Engineer: The target is a DinB-like domain-containing protein from Bacteroidota.

Target sequence: MKIPAKQLLNELKNFTNENLEFVESLLNISDEKLNFRNSEKSWSILECLEHLNLYGKFYIPEITNRLKNSDTKPIDIFSSGILGNYFAKSMLPKENLNKMKTFKSMNPIHSDLDKRVLTEFIAQQKQMIQLLNDAENVNLNKVKTSISISKFIKLKLGDTFRFVIYHNLRHIEQAKRNL

Starting minibinder sequence: MTIEEKIDKIERKLKKKKKSGSLTFKSAVKLLEELNKVEDEADDDDDDANEDNVEKMLEIAKELVKLFKDQF

Analyst: Every structure and binding outcome here is a computed prediction, not a measurement.

Engineer: The binder's Asn36, in helix 2, touches target Leu83 and Ile153 and hydrogen-bonds to the Lys154 backbone. Which binds more strongly, Asn36Tyr or the starting sequence?

Analyst: The starting sequence is predicted to, and it remains the parent sequence. Tyrosine keeps both hydrophobic contacts but loses the hydrogen bond, suggesting that a small polar side chain fits better against this stretch of target backbone.

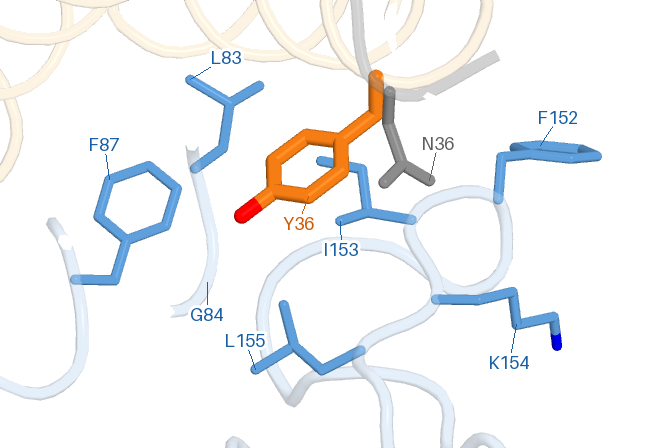
Asn36Tyr near target Leu83, Ile153 and Lys154, with the old side chain gray, the new one orange and target residues blue. Here and below, any dashes link polar atoms that lie close in one sampled model; only those that persist from model to model count as bonds in the text.

Engineer: Ala49, in a binder loop, has no steady target contact. Does Ala49Ile make the binder less sticky?

Analyst: No, stickier in the prediction. Isoleucine reaches target Ile82, probably burying hydrophobic surface that alanine is too short to cover. Ala49Ile joins the parent sequence.

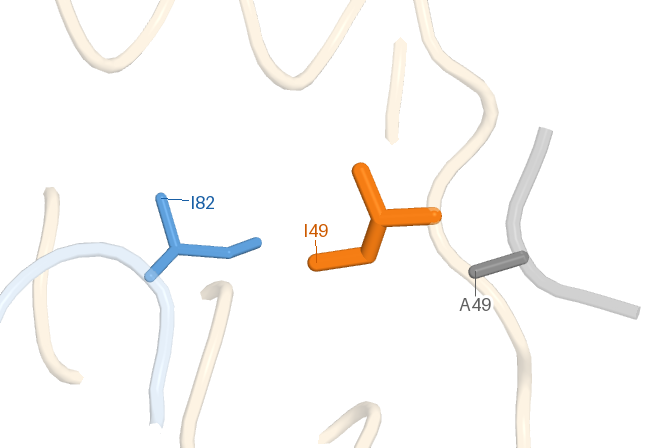
Ala49Ile beside target Ile82.

Engineer: Binder Leu32, in helix 2, rests on target Phe87 and Ile153. In the binder's tail, Phe68 meets target Ile149, and Phe72 meets target Tyr55, Met91 and Phe163. Is Leu32Asp + Phe68Trp + Phe72Met an improvement?

Analyst: No, it is a large predicted step backward. No reliable bound arrangement emerges, so the new contacts are unknown. Burying aspartate's charge could be costly, but the tail mutations may contribute too.

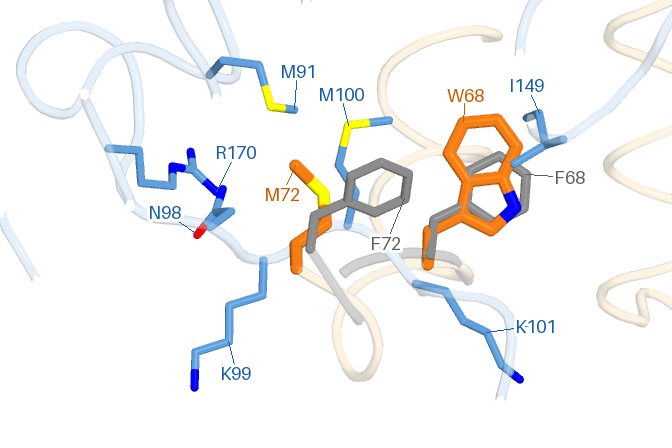
Phe72Met and Phe68Trp, overlaid on the parent's pose, near target Met91, Lys99 and Ile149.

Engineer: Leu32Lys + Val54Ile + Gln71Lys replaces that same leucine, a helix 3 valine touching target Ile82, and a glutamine grazing target His51 and Phe103. Is it neutral?

Analyst: No, it is predicted to be highly detrimental. The complex is again too uncertain to read. A charge at hydrophobic position 32 is a plausible cause, though not an isolated one.

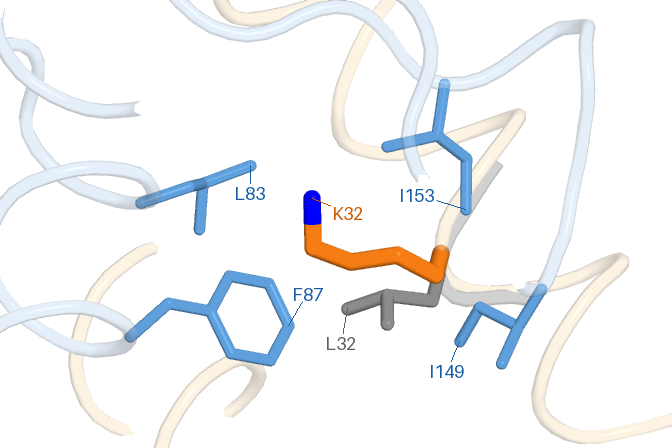
Leu32Lys among target Leu83, Phe87, Ile149 and Ile153.

Engineer: Binder Asp43 forms a salt bridge with target Lys144. What would you expect from Asp43Arg + Val54Leu + Phe72Leu, which also alters contacts with target Ile82, Tyr55, Met91 and Phe163?

Analyst: Probably weaker binding. Arginine loses the bridge, while Leu54 still meets target Ile82. Leu72 keeps target Met91 but trades Tyr55 and Phe163 for Phe103. Either the charge reversal or the altered tail could be responsible.

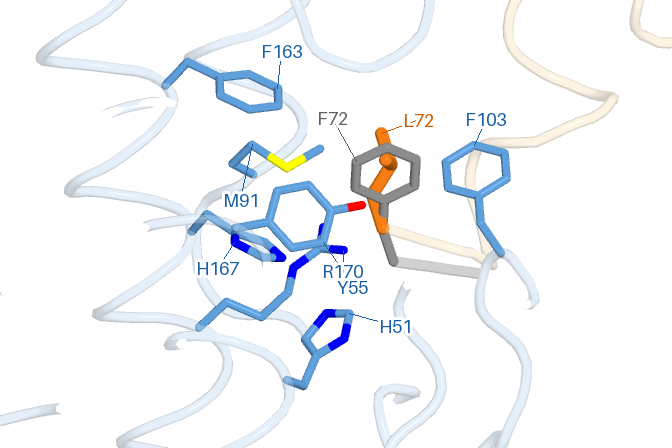
Phe72Leu near target Tyr55, Met91, Phe103 and Phe163.

Engineer: With Gln71Leu alone, replacing that glancing contact with target His51 and Phe103, would the binder hold more firmly?

Analyst: No, about as firmly as before in the model, so the parent sequence stays. Leu71 hydrogen-bonds to target Tyr55 through its backbone, with no evident net benefit.

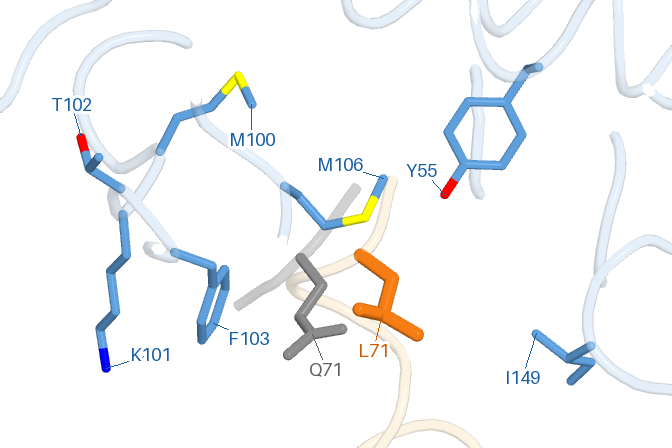
Gln71Leu near target Tyr55, Phe103 and Ile149.

Engineer: Binder Glu39, in helix 2, lies against target Gly81 and Ile82 and hydrogen-bonds to the Ile82 and Leu83 backbone. Binder Val65 skims target Tyr86 and Phe87. How does Leu32Tyr + Glu39Thr + Val65Ile rank against the parent sequence?

Analyst: The parent is predicted to bind far more strongly. Ile65 settles against both aromatic rings, but Thr39 loses the hydrogen bonds and Tyr32 exchanges target Phe87 for Leu83. Binder Ile49 also leaves target Ile82. These losses apparently outweigh the added packing.

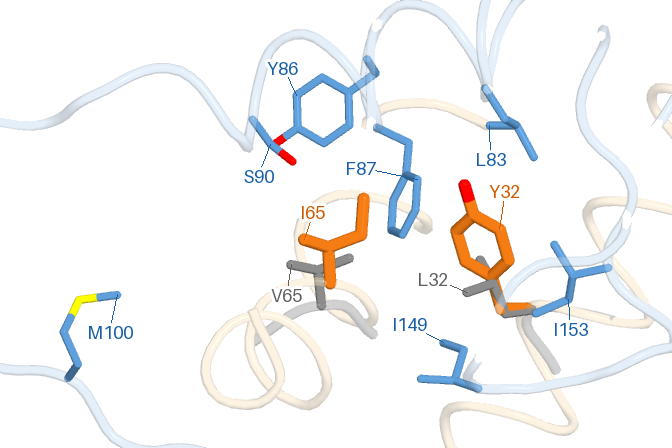
Leu32Tyr and Val65Ile with target Leu83, Tyr86, Phe87 and Ile153.

Engineer: Glu39Asn + Asp44Gln + Lys69Thr changes that glutamate and two residues without steady contacts. Is this variant less sticky?

Analyst: Yes, much less, by prediction. Asn39 bonds to the target backbone at Ile82 but no longer at Leu83, and binder Asn36 loses its bond to target Lys154. Gln44 finds no partner, and Thr69 only brushes target Met100. Poorer backbone bonding is the likely cause.

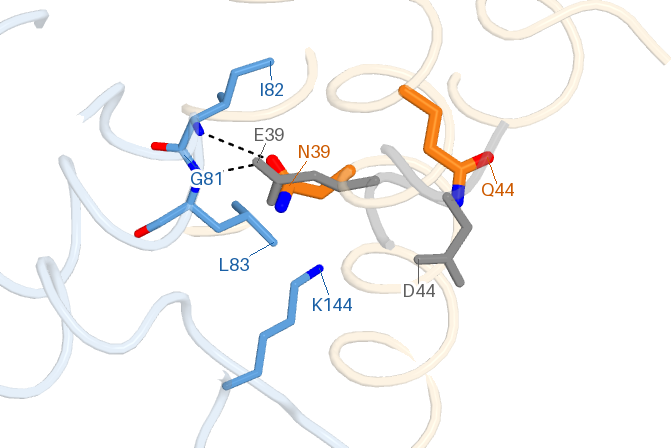
Glu39Asn and Asp44Gln with target Gly81, Ile82, Leu83 and Lys144.

Engineer: Is Val54Ile alone, at the contact with target Ile82, an improvement?

Analyst: No, it is predicted to be on par, and is not kept. Isoleucine makes the same contact. That points to the lysines as the trouble in Leu32Lys + Val54Ile + Gln71Lys.

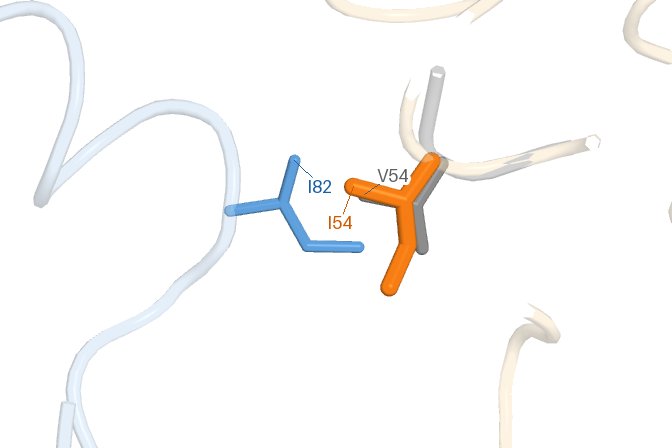
Val54Ile beside target Ile82.

Engineer: Leu32Ala + Glu39Ala + Met57Phe shortens two helix 2 contact residues and replaces a helix 3 methionine touching target Ile82. Is that neutral?

Analyst: No, the computed effect is severely detrimental. Phe57 reaches target Ile82 and Leu83, but both alanines scarcely meet the target, and position 39 loses its hydrogen bonds. The ring presumably cannot compensate.

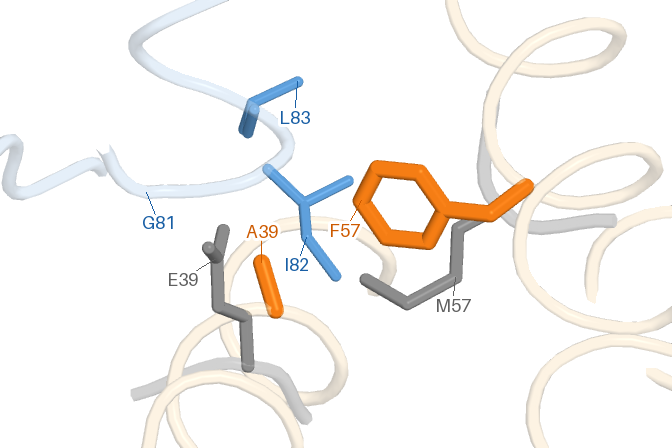
Glu39Ala and Met57Phe with target Gly81, Ile82 and Leu83.

Engineer: What should Glu39Pro do by itself, where glutamate bonds to the target backbone?

Analyst: It is expected to weaken binding greatly. Proline only grazes target Ile82. Glutamate probably caps the target helix beginning there, accepting hydrogen bonds from exposed backbone NH groups. Proline's side chain cannot do that, and it may also distort the binder's helix.

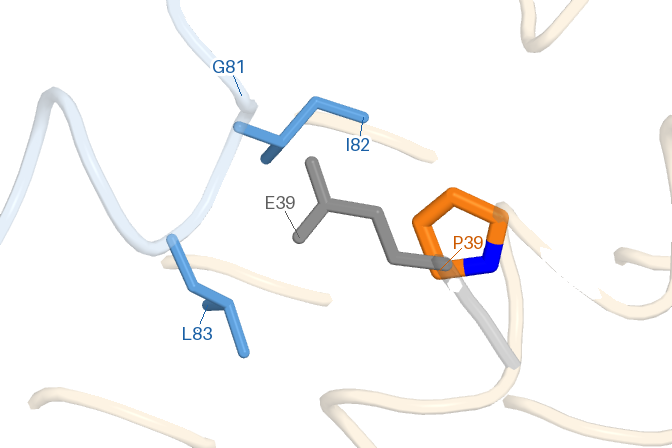
Glu39Pro facing target Gly81, Ile82 and Leu83.

Engineer: Would the binder hold more firmly with Asn36Gln + Glu39Asp + Asp43Ser? Those positions engage the target's Lys154 backbone, that helix start and Lys144, respectively.

Analyst: No, less firmly in the model. Asp39 preserves the capping bonds, which may explain why the decline is milder than with the preceding Glu39 variants. However, Gln36 loses its backbone bond, and Ser43 swaps the salt bridge for a hydrogen bond to target Lys156.

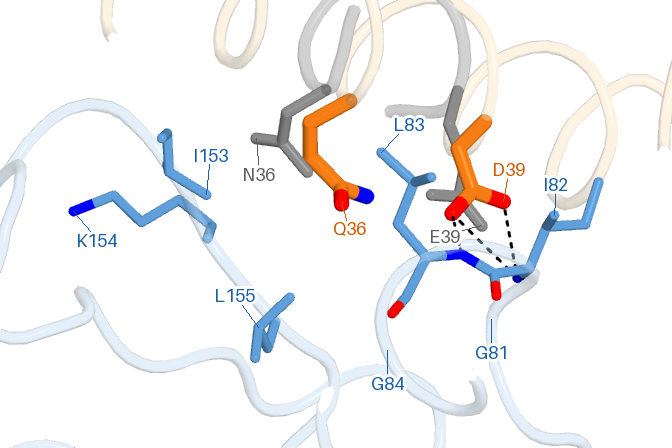
Glu39Asp and Asn36Gln with target Ile82, Leu83, Ile153 and Lys154.

Engineer: Binder Asp40 also pairs with target Lys144, binder Lys69 has no steady partner, and binder Phe72 meets target Tyr55, Met91 and Phe163. Which is stronger, Asp40Asn + Lys69Pro + Phe72Leu or the parent sequence?

Analyst: The variant is predicted to be stronger and becomes the parent sequence. Asn40 hydrogen-bonds to target Lys144 and the Lys154 backbone. Pro69 pairs backbone to backbone with target Lys101 and Thr102 and touches Phe103. Leu72 shifts onto target Phe87 and Ile147, its backbone bonding to Tyr59 and Ser148. Proline may steady the tail, but no mutation earns sole credit, and Phe72Leu also appears in an earlier, poorer variant.

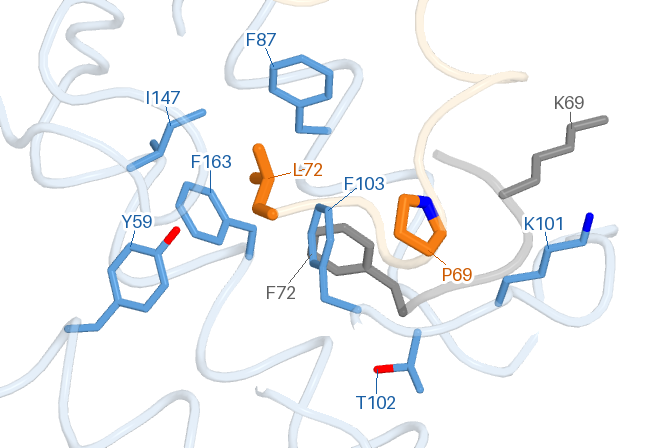
Phe72Leu and Lys69Pro, with the old binder overlaid on the new pose, near target Phe87, Lys101, Thr102 and Ile147.

Engineer: Binder Asn36 touches target Ile153 and bonds to the Lys154 backbone. The binder's Met57 now just skims target Ile82, and its Gln71 meets target Met91. Is Asn36Ser + Met57Ile + Gln71Leu less sticky?

Analyst: No, it is modelled as stickier, and all three mutations carry forward. Serine keeps asparagine's contacts, Ile57 covers target Ile82 and Leu83, and Leu71 meets target Ile149. Better hydrophobic packing is a reasonable explanation, although the contributions are not separated and Gln71Leu alone is neutral in the earlier parent.

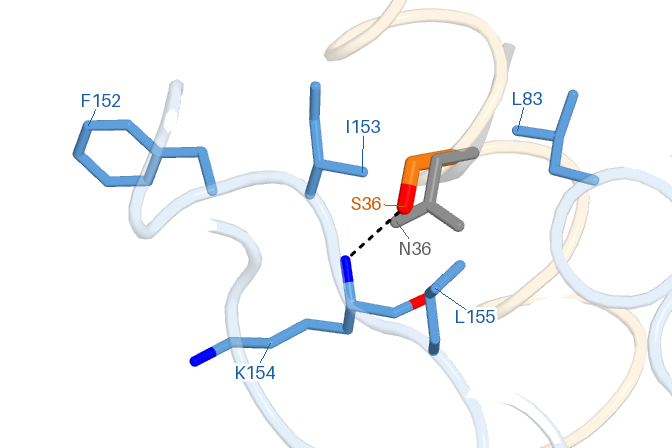
Asn36Ser near target Leu83, Ile153 and Lys154.

Engineer: Is Leu32Glu + Ile49Met + Leu72Phe an improvement? The binder's Leu32 meets target Phe87 and Ile153, its Ile49 meets target Ile82, and its Leu72 now nestles among target Phe87, Met91 and Phe163, with a backbone bond to Tyr55.

Analyst: No, a predicted step backward. Glu32 loses target Ile153, Met49 hardly reaches target Ile82, and Phe72 loses target Met91 and Tyr55. New salt bridges elsewhere seem unable to offset the thinner packing.

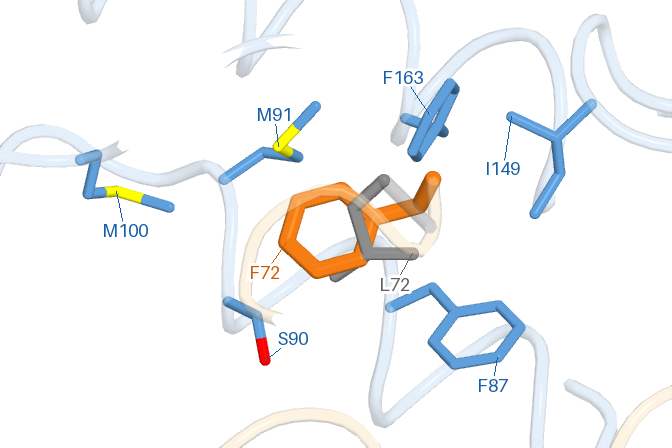
Leu72Phe among target Phe87, Met91 and Phe163.

Engineer: Glu39Lys + Asp43Ser + Ala61Met replaces the apparent helix cap, the bridge to target Lys144 and an alanine against target Tyr86. What would you expect?

Analyst: Much weaker predicted binding. Met61 spreads across target Leu83, Tyr86 and Phe87, but Lys39 has no lasting contact and Ser43 loses the bridge. Lysine's positive charge probably suits the start of a helix poorly.

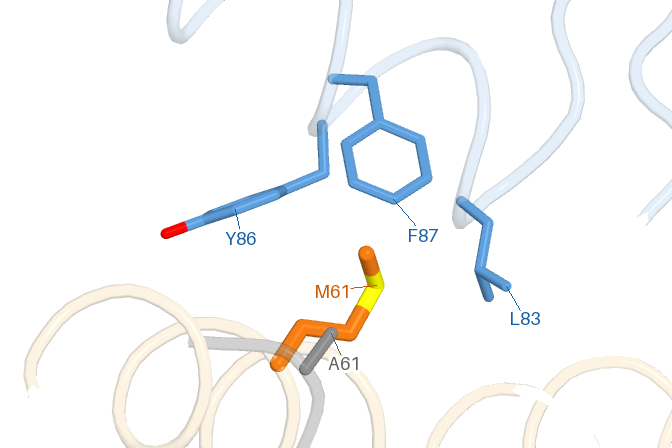
Ala61Met with target Leu83, Tyr86 and Phe87.

Engineer: Binder Phe25 brushes target Ile149, while binder Ile49 and Val54 share target Ile82. Would Phe25Leu + Ile49Tyr + Val54Leu hold more firmly?

Analyst: No, less firmly, as predicted. Leu54 keeps its contact, but Leu25 and Tyr49 have no steady ones, and binder Asn40 loses its bond to target Lys154. Tyrosine may fit poorly where isoleucine helps, though it is not tested alone.

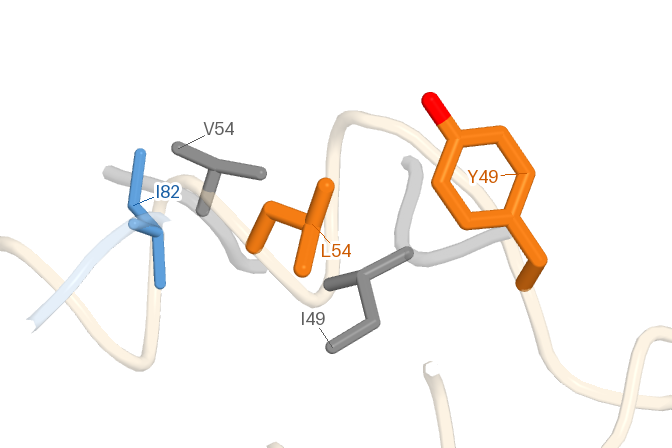
Val54Leu and Ile49Tyr around target Ile82.

Engineer: How does Leu72Ile, at the contact with target Phe87, Met91 and Phe163, rank against the parent sequence?

Analyst: They look equivalent in the prediction, so leucine stays. Isoleucine keeps those contacts and the backbone bond to target Tyr55, suggesting that this patch accepts either shape.

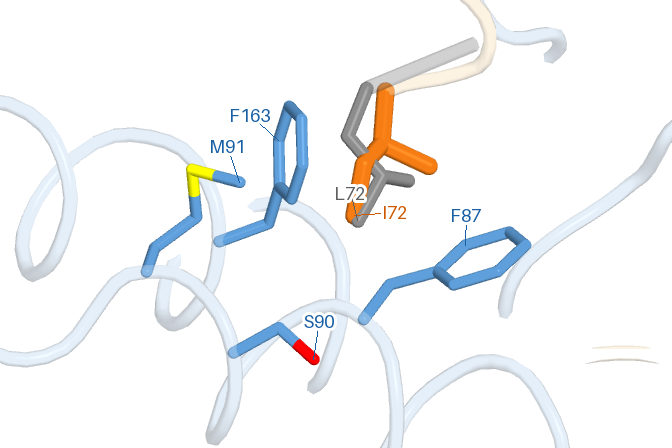
Leu72Ile among target Phe87, Ser90, Met91 and Phe163.

Engineer: Which design is best overall?

Analyst: The one carrying Asn36Ser + Asp40Asn + Ala49Ile + Met57Ile + Lys69Pro + Gln71Leu + Phe72Leu. It is predicted to bind far better than the start, with a confidently modelled interface.

Final sequence: MTIEEKIDKIERKLKKKKKSGSLTFKSAVKLLEELSKVENEADDDDDDINEDNVEKILEIAKELVKLFPDLL

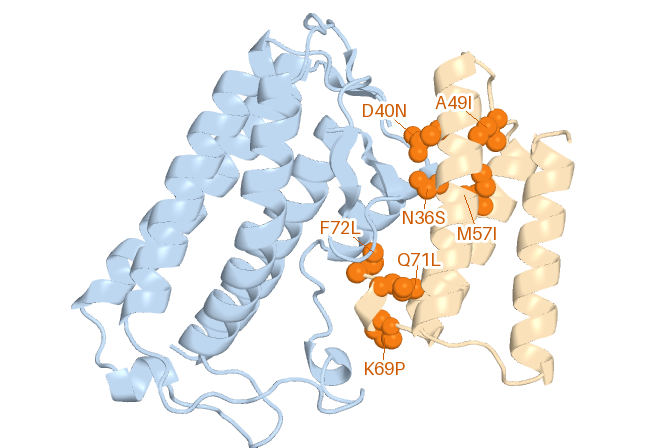
The whole final complex, with the target pale blue, the binder pale orange and side chains that differ from the start as orange spheres.

Engineer: What does this target want from a binder?

Analyst: The predictions favor hydrophobic cover for target Ile82, Leu83, Tyr86, Phe87 and Ile153, supplied by binder Leu32, Leu35, Ile49, Val54, Ile57, Leu58 and Ala61. Of these, Ile49 is the only gain shown in isolation. In the tail, they favor Leu71 against target Ile149, and leucine or isoleucine at 72 against target Phe87, Met91 and Phe163.

They also favor polar side chains on helix 2 that meet the target backbone: above all Glu39 at target Ile82 and Leu83, then serine or asparagine at 36 and asparagine at 40 for target Lys154. Binder Glu33 bonds to target Ser150, and binder Asp43 pairs with target Lys144.

They disfavor losing the hydrogen bonds at binder position 39 or placing a bulky residue at 36. On the evidence of combined mutations only, they also disfavor replacing Leu32, especially with a charge, giving up the acid at 43, and putting methionine or tyrosine at 49.